Side chain by side chain: a minibinder against BolA

The starting design is a helical minibinder of 94 residues, set against a BolA protein from Rhodobacterales. All the structures and outcomes here are computed predictions, and none has been tested in the lab.

Target sequence: MGRKMDRAAEIRATLERSFDAQFLEVVDESAQHNGHAGAPDGGQSHFRVRIRAPELSAMSRINRHRAIHGAIGSDLMGKIHALAIEVDA

Starting design: SPRSAFQEFIDNLELLDYDDLKQLFDESPDPVEALKQLAKLFLPSPEFRKIFDKIAEENREALEKAVAGGKAGLKELKEVIKNIIITAENKANQ

Predicted complex (target, then binder):
């Protein structure tokens, strides 16, 4: 259940539950970083999120990152090495 | 790779305006703690953050001076932070 779950899908689900997203893209970019240090499971470690949501657009950039980290949660955040966040205005 | 993660940190830093950084510095007990909080957002790897946190601590005086420059000193503040990131990246590659 845990390790075998698609982390991109899990990240997407947390964000869909937390925000009224006008659009949401979650991409596993781990293959682009293959062979680098810090890839603990050999994959599913590098993700990019692009999201547009009214409540995020109203926040400062710092608060946008905090809100997205909070929605994903500390357990899942602890399993990834890099998270690129793009909030469309 | 360490360069990829640290380059993303630099890219995010360049997007921040003064109000973003001021929010973080105002919320923190001192500028080094503010940088550690910034790294929690932009450098998710705990291993790389440990290196960054150490370099940030070693550059406390320079950071404090740059923060004292306020809004007019934003460019210098970003340069100090960027140099800390680059130093941490170099350390991570050793």
């Amino acid at each position: 259940m845990g390790r075998k779950m698609d982390r991109a899908a899990e990240i997407r689900a947390t964000l869909e539950r937390s925000f009224d997203a006008q659009f949401l893209e979650v991409v596993d970019e781990s293959a682009q970083h293959n062979g680098h240090a810090g890839a603990p499971d050999g994959g599913q470690s590098h993700f990019r999120v692009r999201i547009r949501a009214p409540e995020l657009s109203a926040m400062s950039r710092i608060n946008r990152h905090r809100a997205i980290h909070g929605a994903i949660g500390s357990d899942l955040m602890g399993k990834i090495h890099a998270l690129a966040i793009e909030v469309d205005a | 790779s360490p360069r990829s993660a640290f380059q993303e940190f630099i890219d995010n830093l360049e997007l921040l305006d003064y109000d973003d950084l001021k929010q973080l510095f105002d919320e923190s007990p001192d500028p080094v703690e503010a940088l550690k909080q910034l790294a929690k957002l932009f450098l998710p790897s705990p291993e790389f953050r440990k290196i960054f946190d150490k370099i940030a601590e070693e550059n406390r005086e320079a950071l404090e001076k740059a923060v004292a420059g306020g809004k007019a000193g934003l460019k210098e503040l970003k340069e100090v932070i960027k140099n800390i990131i680059i130093t941490a990246e170099n350390k991570a590659n050793q």

The binder sits mainly along the target helix that carries R61, I62, N63, H65, R66 and H69. From binder helix 2, D20 and E27 form salt bridges with target R61 and R66 respectively, while Q23 hydrogen bonds to target S60 and N63 and rests on I62. Binder L16, L41 and F42 add nonpolar contacts along the same stretch. Farther out, binder S4 hydrogen bonds to target H33, and binder P44 lies against target H81 and A82.

Each mutant is made from, and compared with, the best design so far, called the parent.

1. L24K puts a lysine in binder helix 2, where the leucine just grazes target R66. Predicted affinity decreases, and the starting design remains the parent. The lysine brings its positive charge close to that of R66, so repulsion is the likely cost.

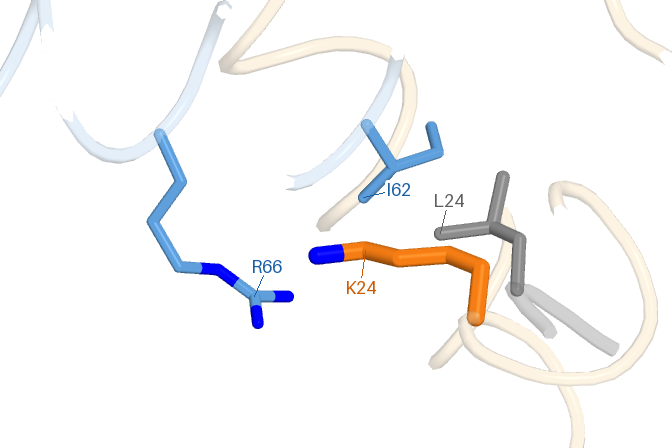
L24K beside target I62 and R66, with the old side chain in gray, the new one in orange and target residues in blue. Only one of the repeated predictions is pictured each time, with dashes for its possible hydrogen bonds; the text follows the consensus of the predictions, so the two can differ.

2. L41S replaces a helix 3 leucine that lies across target I62, H65 and R66 and hydrogen bonds to H69 through its backbone. The modelled interaction gets weaker, so L41 stays. The serine's backbone bonds to both H65 and H69, but the side-chain packing is gone. A small polar residue probably cannot make up for the surface that leucine buries.

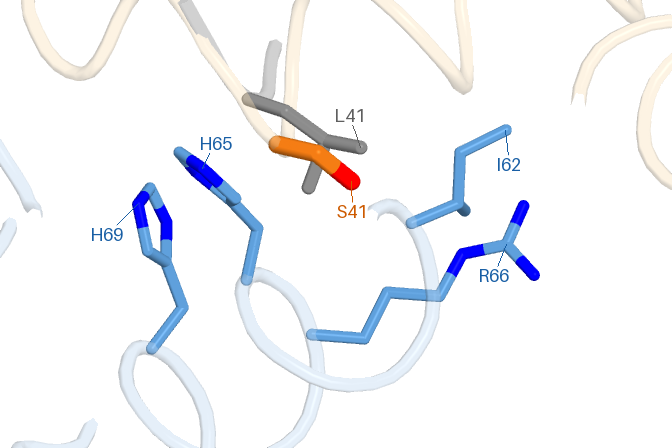
L41S with target I62, H65, R66 and H69.

3. N12L changes a helix 1 asparagine that only brushes target H65. Predicted affinity is about the same, and the parent is kept. The leucine settles against H65, while binder L41 loses its packing with target I62 and H65 and gains some with H69. The gains and losses around the site may simply cancel.

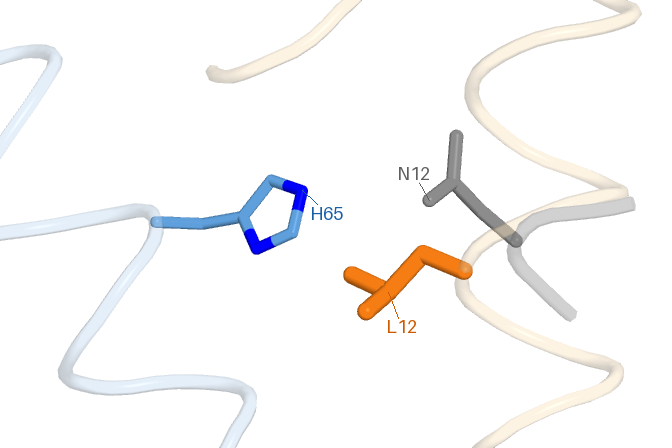
N12L next to target H65.

4. D17H/D20N changes two binder aspartates: D17, a loop residue with no lasting target contact, and D20, the partner of target R61. The pair is predicted to weaken binding and is dropped. H17 finds no partner, and N20 only skims target S60, R61 and I62. Asparagine resembles aspartate in shape but has no charge, which makes the lost salt bridge a plausible cause, though neither substitution is tested alone.

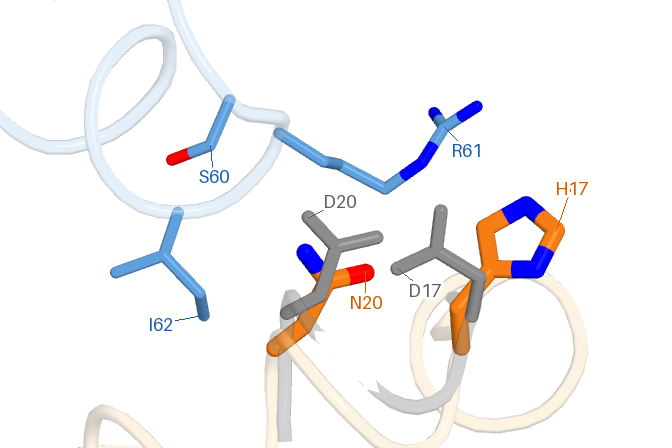
D17H and D20N, shown with target S60, R61 and I62.

5. E27G/F42Y alters the glutamate paired with target R66 and the helix 3 phenylalanine that rests on target H65. Predicted affinity decreases sharply, and neither substitution is kept. The tyrosine still meets H65, but the glycine offers nothing to R66, and binder Q23 and L41 both slip off target I62. The missing salt bridge, glycine's tendency to loosen helices and the added hydroxyl could all contribute.

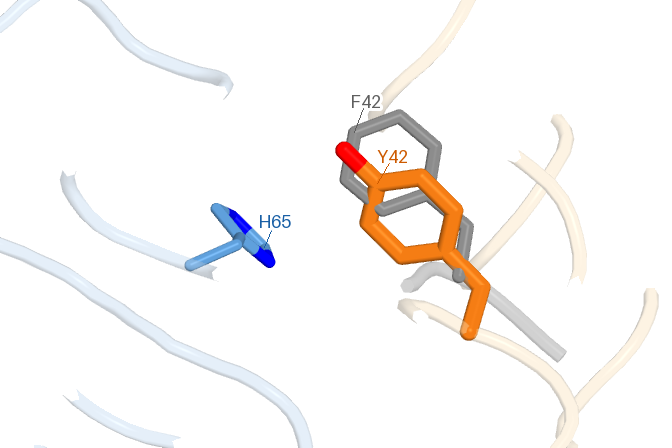
F42Y against target H65.

6. D20Y trades the aspartate that pairs with target R61 for a large aromatic residue. The modelled interaction gets much weaker, leaving the parent in place. The tyrosine lies against target R61, I62 and H65 and even hydrogen bonds to H65, but the salt bridge is gone and binder L16 loses its hold on R61 and I62. The new contacts appear to be worth less than those they displace.

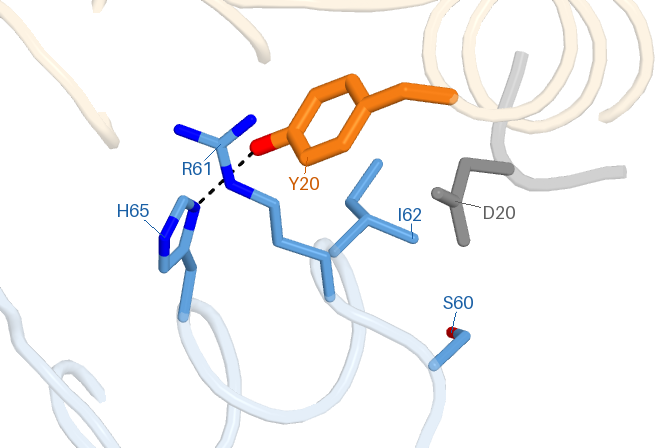
D20Y among target S60, R61, I62 and H65.

7. E27L swaps the helix 2 glutamate that bridges to target R66 for a leucine. This is predicted to weaken binding, so E27 remains. The leucine makes no persistent contact with the target. Since leucine is comfortable in helices, the result points to the lost charge pair more than to a disturbed backbone.

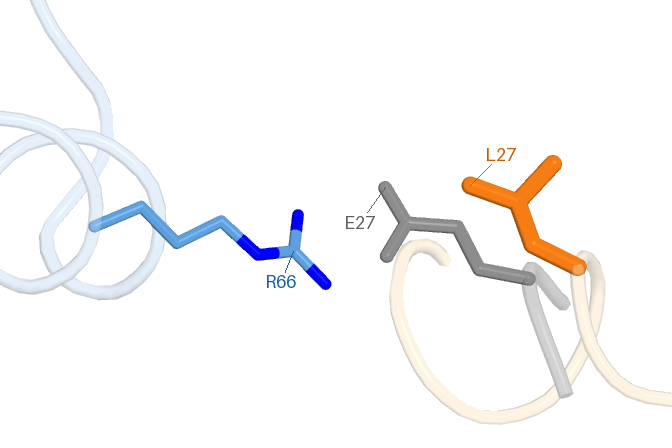
E27L near target R66.

8. D20L replaces the acidic partner of target R61 with a nonpolar side chain of similar shape. Predicted affinity decreases steeply, and the mutant is set aside. The leucine leans on target S60, while binder Q23 loses its hydrogen bond to S60 and its contact with I62. The substitution seems to do harm both by removing the salt bridge and by unsettling a neighbour.

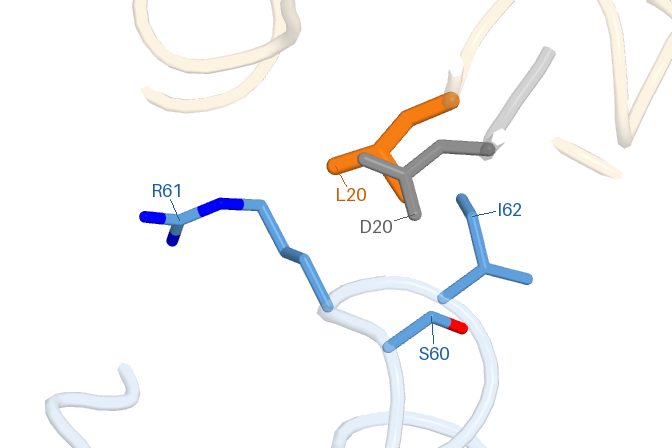
D20L with target S60, R61 and I62.

9. D20I/F42M changes the aspartate facing target R61 together with the phenylalanine on target H65. The modelled interaction gets far weaker, and the parent stands. The binder can no longer be placed reliably on the target, so there are no new contacts to interpret. Losing the acid fits the earlier results at position 20, but the methionine may share the blame.

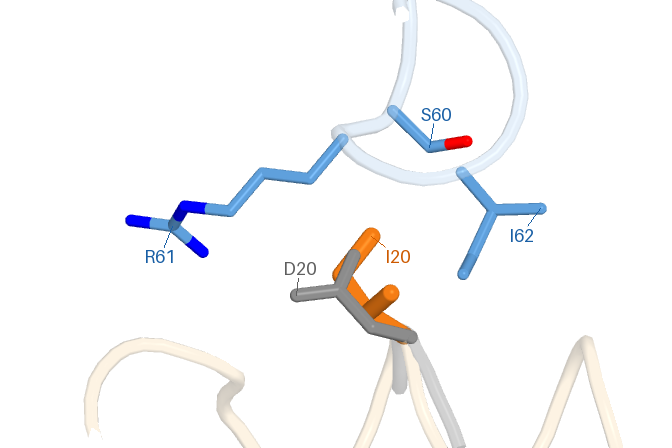
D20I overlaid on the parent's pose, with target S60, R61 and I62.

10. N12L/D20P revisits the asparagine at the edge of target H65 and the aspartate paired with target R61. A large decrease in predicted affinity rules the pair out. How this mutant sits on the target is uncertain. Because N12L alone makes little difference, proline is the likelier culprit: it removes the charge and lacks the backbone NH used in helical hydrogen bonding.

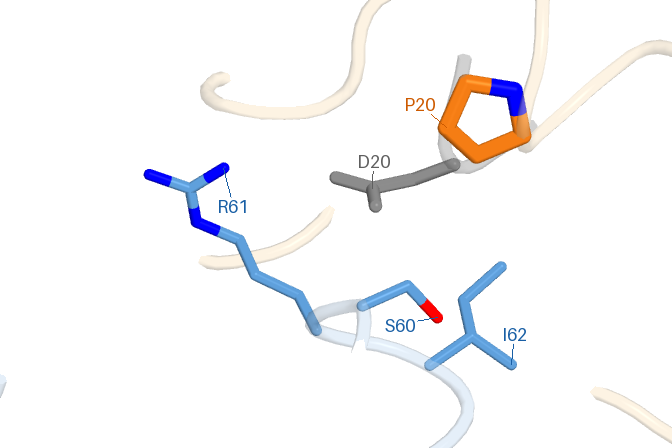
D20P beside target S60, R61 and I62.

11. D20S/P44Q replaces the partner of target R61 and the loop proline that lies on target H81 and A82. The combination is predicted to weaken binding and is not carried forward. The glutamine keeps both of the proline's contacts, whereas the serine makes only glancing contact with target S60, R61 and I62. The absent salt bridge is again a reasonable suspect, although the effect of P44Q cannot be separated out.

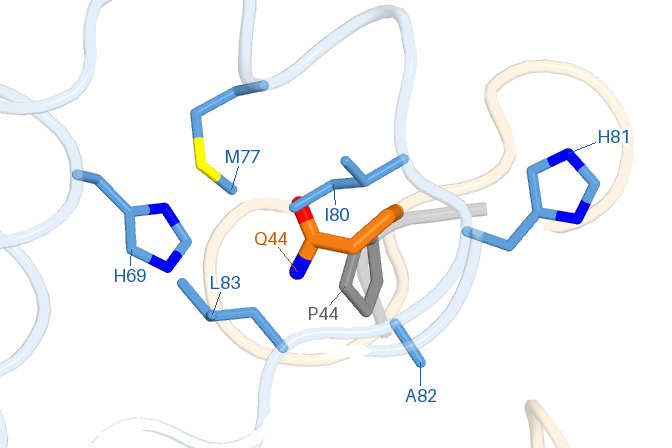
P44Q with target H69, M77, I80, H81, A82 and L83.

12. S45L changes a serine, in the loop after binder helix 3, that scarcely reaches target H81. Predicted affinity increases, and this mutant becomes the parent. The leucine presses against H81, and binder E8 picks up a contact with target A82. A larger nonpolar side chain probably helps by covering histidine surface that serine leaves exposed.

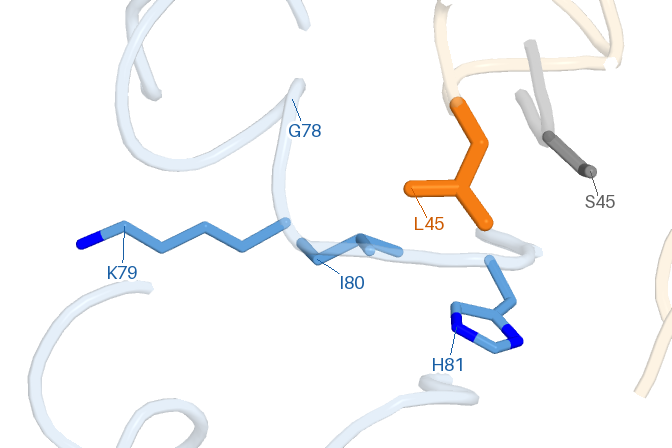
S45L alongside target G78, K79, I80 and H81.

13. N12Q/P44L alters two separate parts of the binder. In the current parent, N12 lightly touches target H65 and L83, and P44 sits against target M77, I80, H81 and A82. The modelled interaction gets stronger, so both substitutions join S45L in the parent. Q12 hydrogen bonds to H65, and L44 keeps the proline's contacts while extending to L83. Glutamine's longer reach and leucine's fit to a largely nonpolar patch are both plausible reasons, and either could dominate.

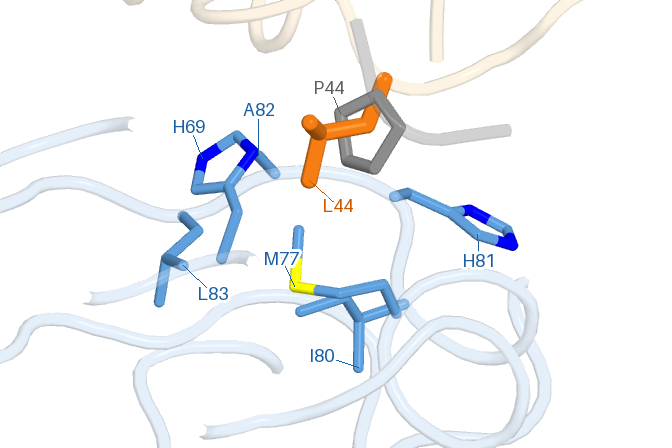
P44L with target H69, M77, I80, H81, A82 and L83.

14. L74F enlarges a leucine in binder helix 5 that has no regular contact with the target. Predicted affinity hardly moves, and the substitution is left behind. The phenylalanine does not engage the target either, which probably explains the result. Binder L24 loses a contact with target I62, at no evident cost.

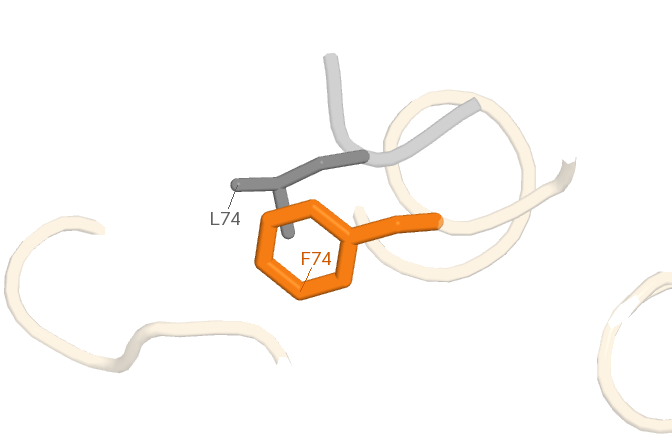
L74F, with no target residue close enough to draw.

15. F48D/I85L changes the binder's F48 in helix 4 and its I85 in helix 5, neither of which holds on to the target. The modelled interaction is about as strong as before, so the parent is unchanged. Both new residues also stay off the target. Binder Q12 loses its hydrogen bond to target H65 and binder L41 its contact with R66, suggesting that these particular contacts are dispensable.

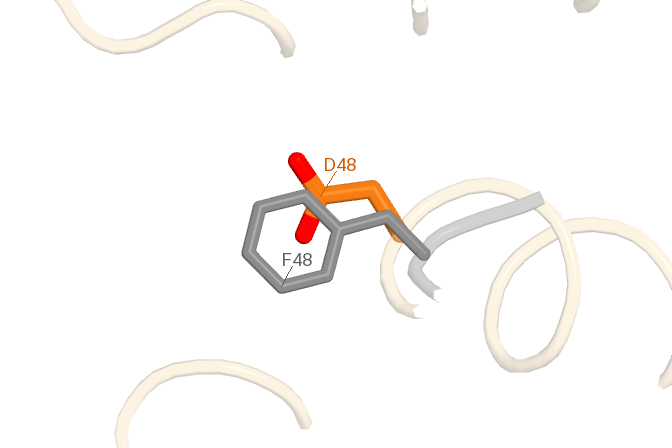
F48D, with no target residue within drawing distance.

16. L44N/A68S replaces the loop leucine that covers target M77, I80, H81, A82 and L83, along with a helix 4 alanine that has no target partner. Predicted affinity decreases, and both are discarded. The asparagine hydrogen bonds to the backbone of M77 and I80 but keeps close packing only with H81, while S68 stays off the target. The likeliest reading is that polar bonds do not repay the lost nonpolar contact, though an indirect effect of A68S remains possible.

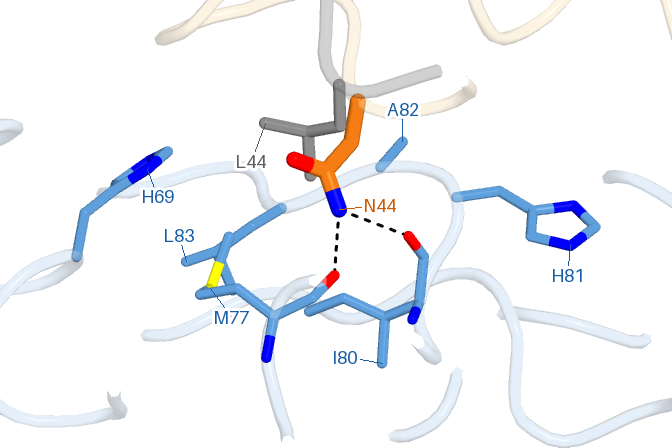
L44N with target H69, M77, I80, H81, A82 and L83.

17. D11K/F48D reverses a charge in binder helix 1 and adds one in helix 4, at positions with no sustained target contact. The pair is predicted to strengthen binding and enters the parent. Neither new residue engages the target. Binder Q12 moves its hydrogen bond from target H65 to the backbone of target I85, while binder L41 and L44 lose contact with R66 and L83 respectively. These shifts do not clearly explain the gain. F48D has little effect when paired with I85L, which hints at a role for D11K without isolating it.

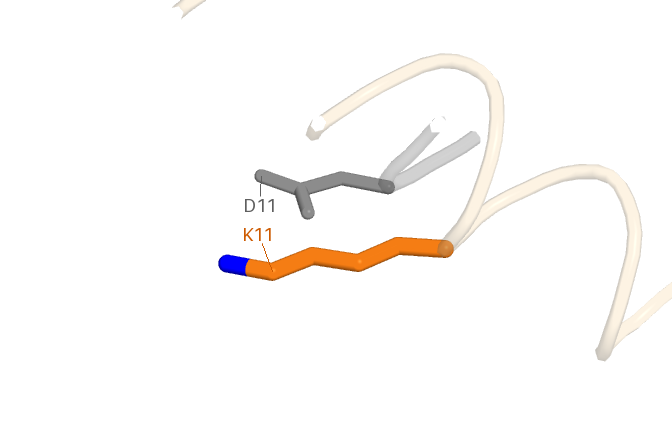
D11K, with no target residue near enough to show.

18. L16H puts a histidine in the loop after binder helix 1, where the leucine rests on target R61 and I62. Predicted affinity stays roughly level, and the parent keeps L16. The histidine lies against the same residues, so its ring can apparently stand in for leucine here.

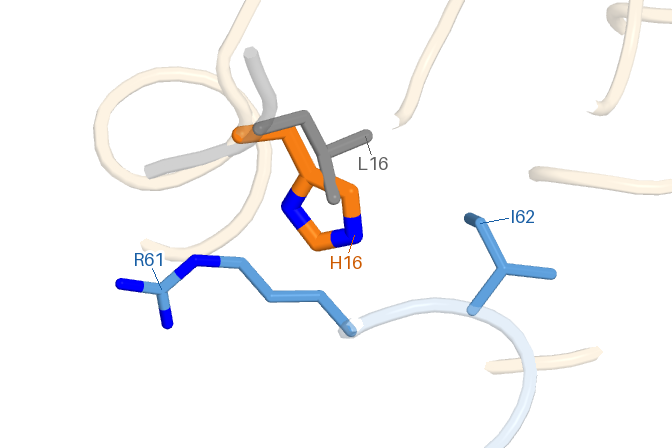
L16H against target R61 and I62.

The best design overall is mutant 17, which carries D11K/N12Q/P44L/S45L/F48D. Its modelled interaction is much stronger than that of the starting design, and its interface is predicted with confidence.

Final design: SPRSAFQEFIKQLELLDYDDLKQLFDESPDPVEALKQLAKLFLLLPEDRKIFDKIAEENREALEKAVAGGKAGLKELKEVIKNIIITAENKANQ

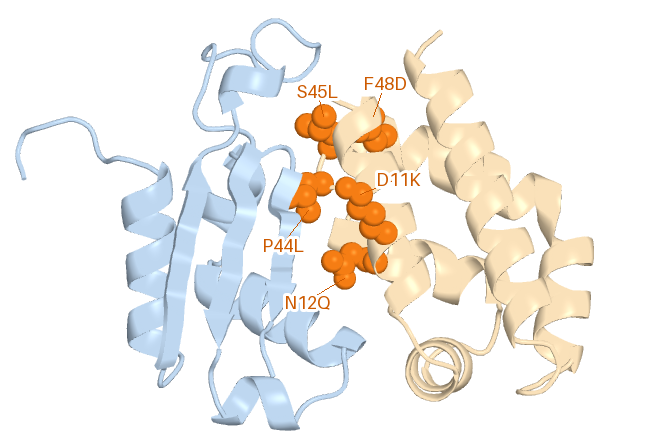
The whole final complex, with the target in pale blue, the binder in pale orange and side chains that differ from the start as orange spheres.

What does this target want from a binder? The predictions most consistently favor acidic side chains opposite its arginines: binder D20 for target R61, joined by D17 in the final design, and binder E27 for target R66. Every mutant that gives up D20 or E27 has lower predicted affinity. At position 20, the drop is large for mutants carrying tyrosine, leucine, isoleucine or proline, and smaller for those carrying asparagine or serine. A positive charge at binder position 24, beside R66, is also best avoided.

Around those salt bridges, the predictions favor nonpolar cover for the target helix. Binder L41 spans target I62, H65 and H69, and serine is a poor replacement. Binder F42, L24 and L16 add to that cover, with histidine tolerated at 16, while Q23 supplies hydrogen bonds to target S60 and N63.

At the target patch formed by M77, I80, H81 and A82, the predictions favor leucines at binder positions 44 and 45. The evidence is direct for L45, whereas the preference for leucine over proline or asparagine at 44 rests on double mutants. Binder Q12, which reaches the target strand at I85, also arrives in a double mutant, as do K11 and D48, so their individual value is uncertain. Overall, the favored binder adds nonpolar contact around target H81 while keeping the charge pairs with R61 and R66 intact.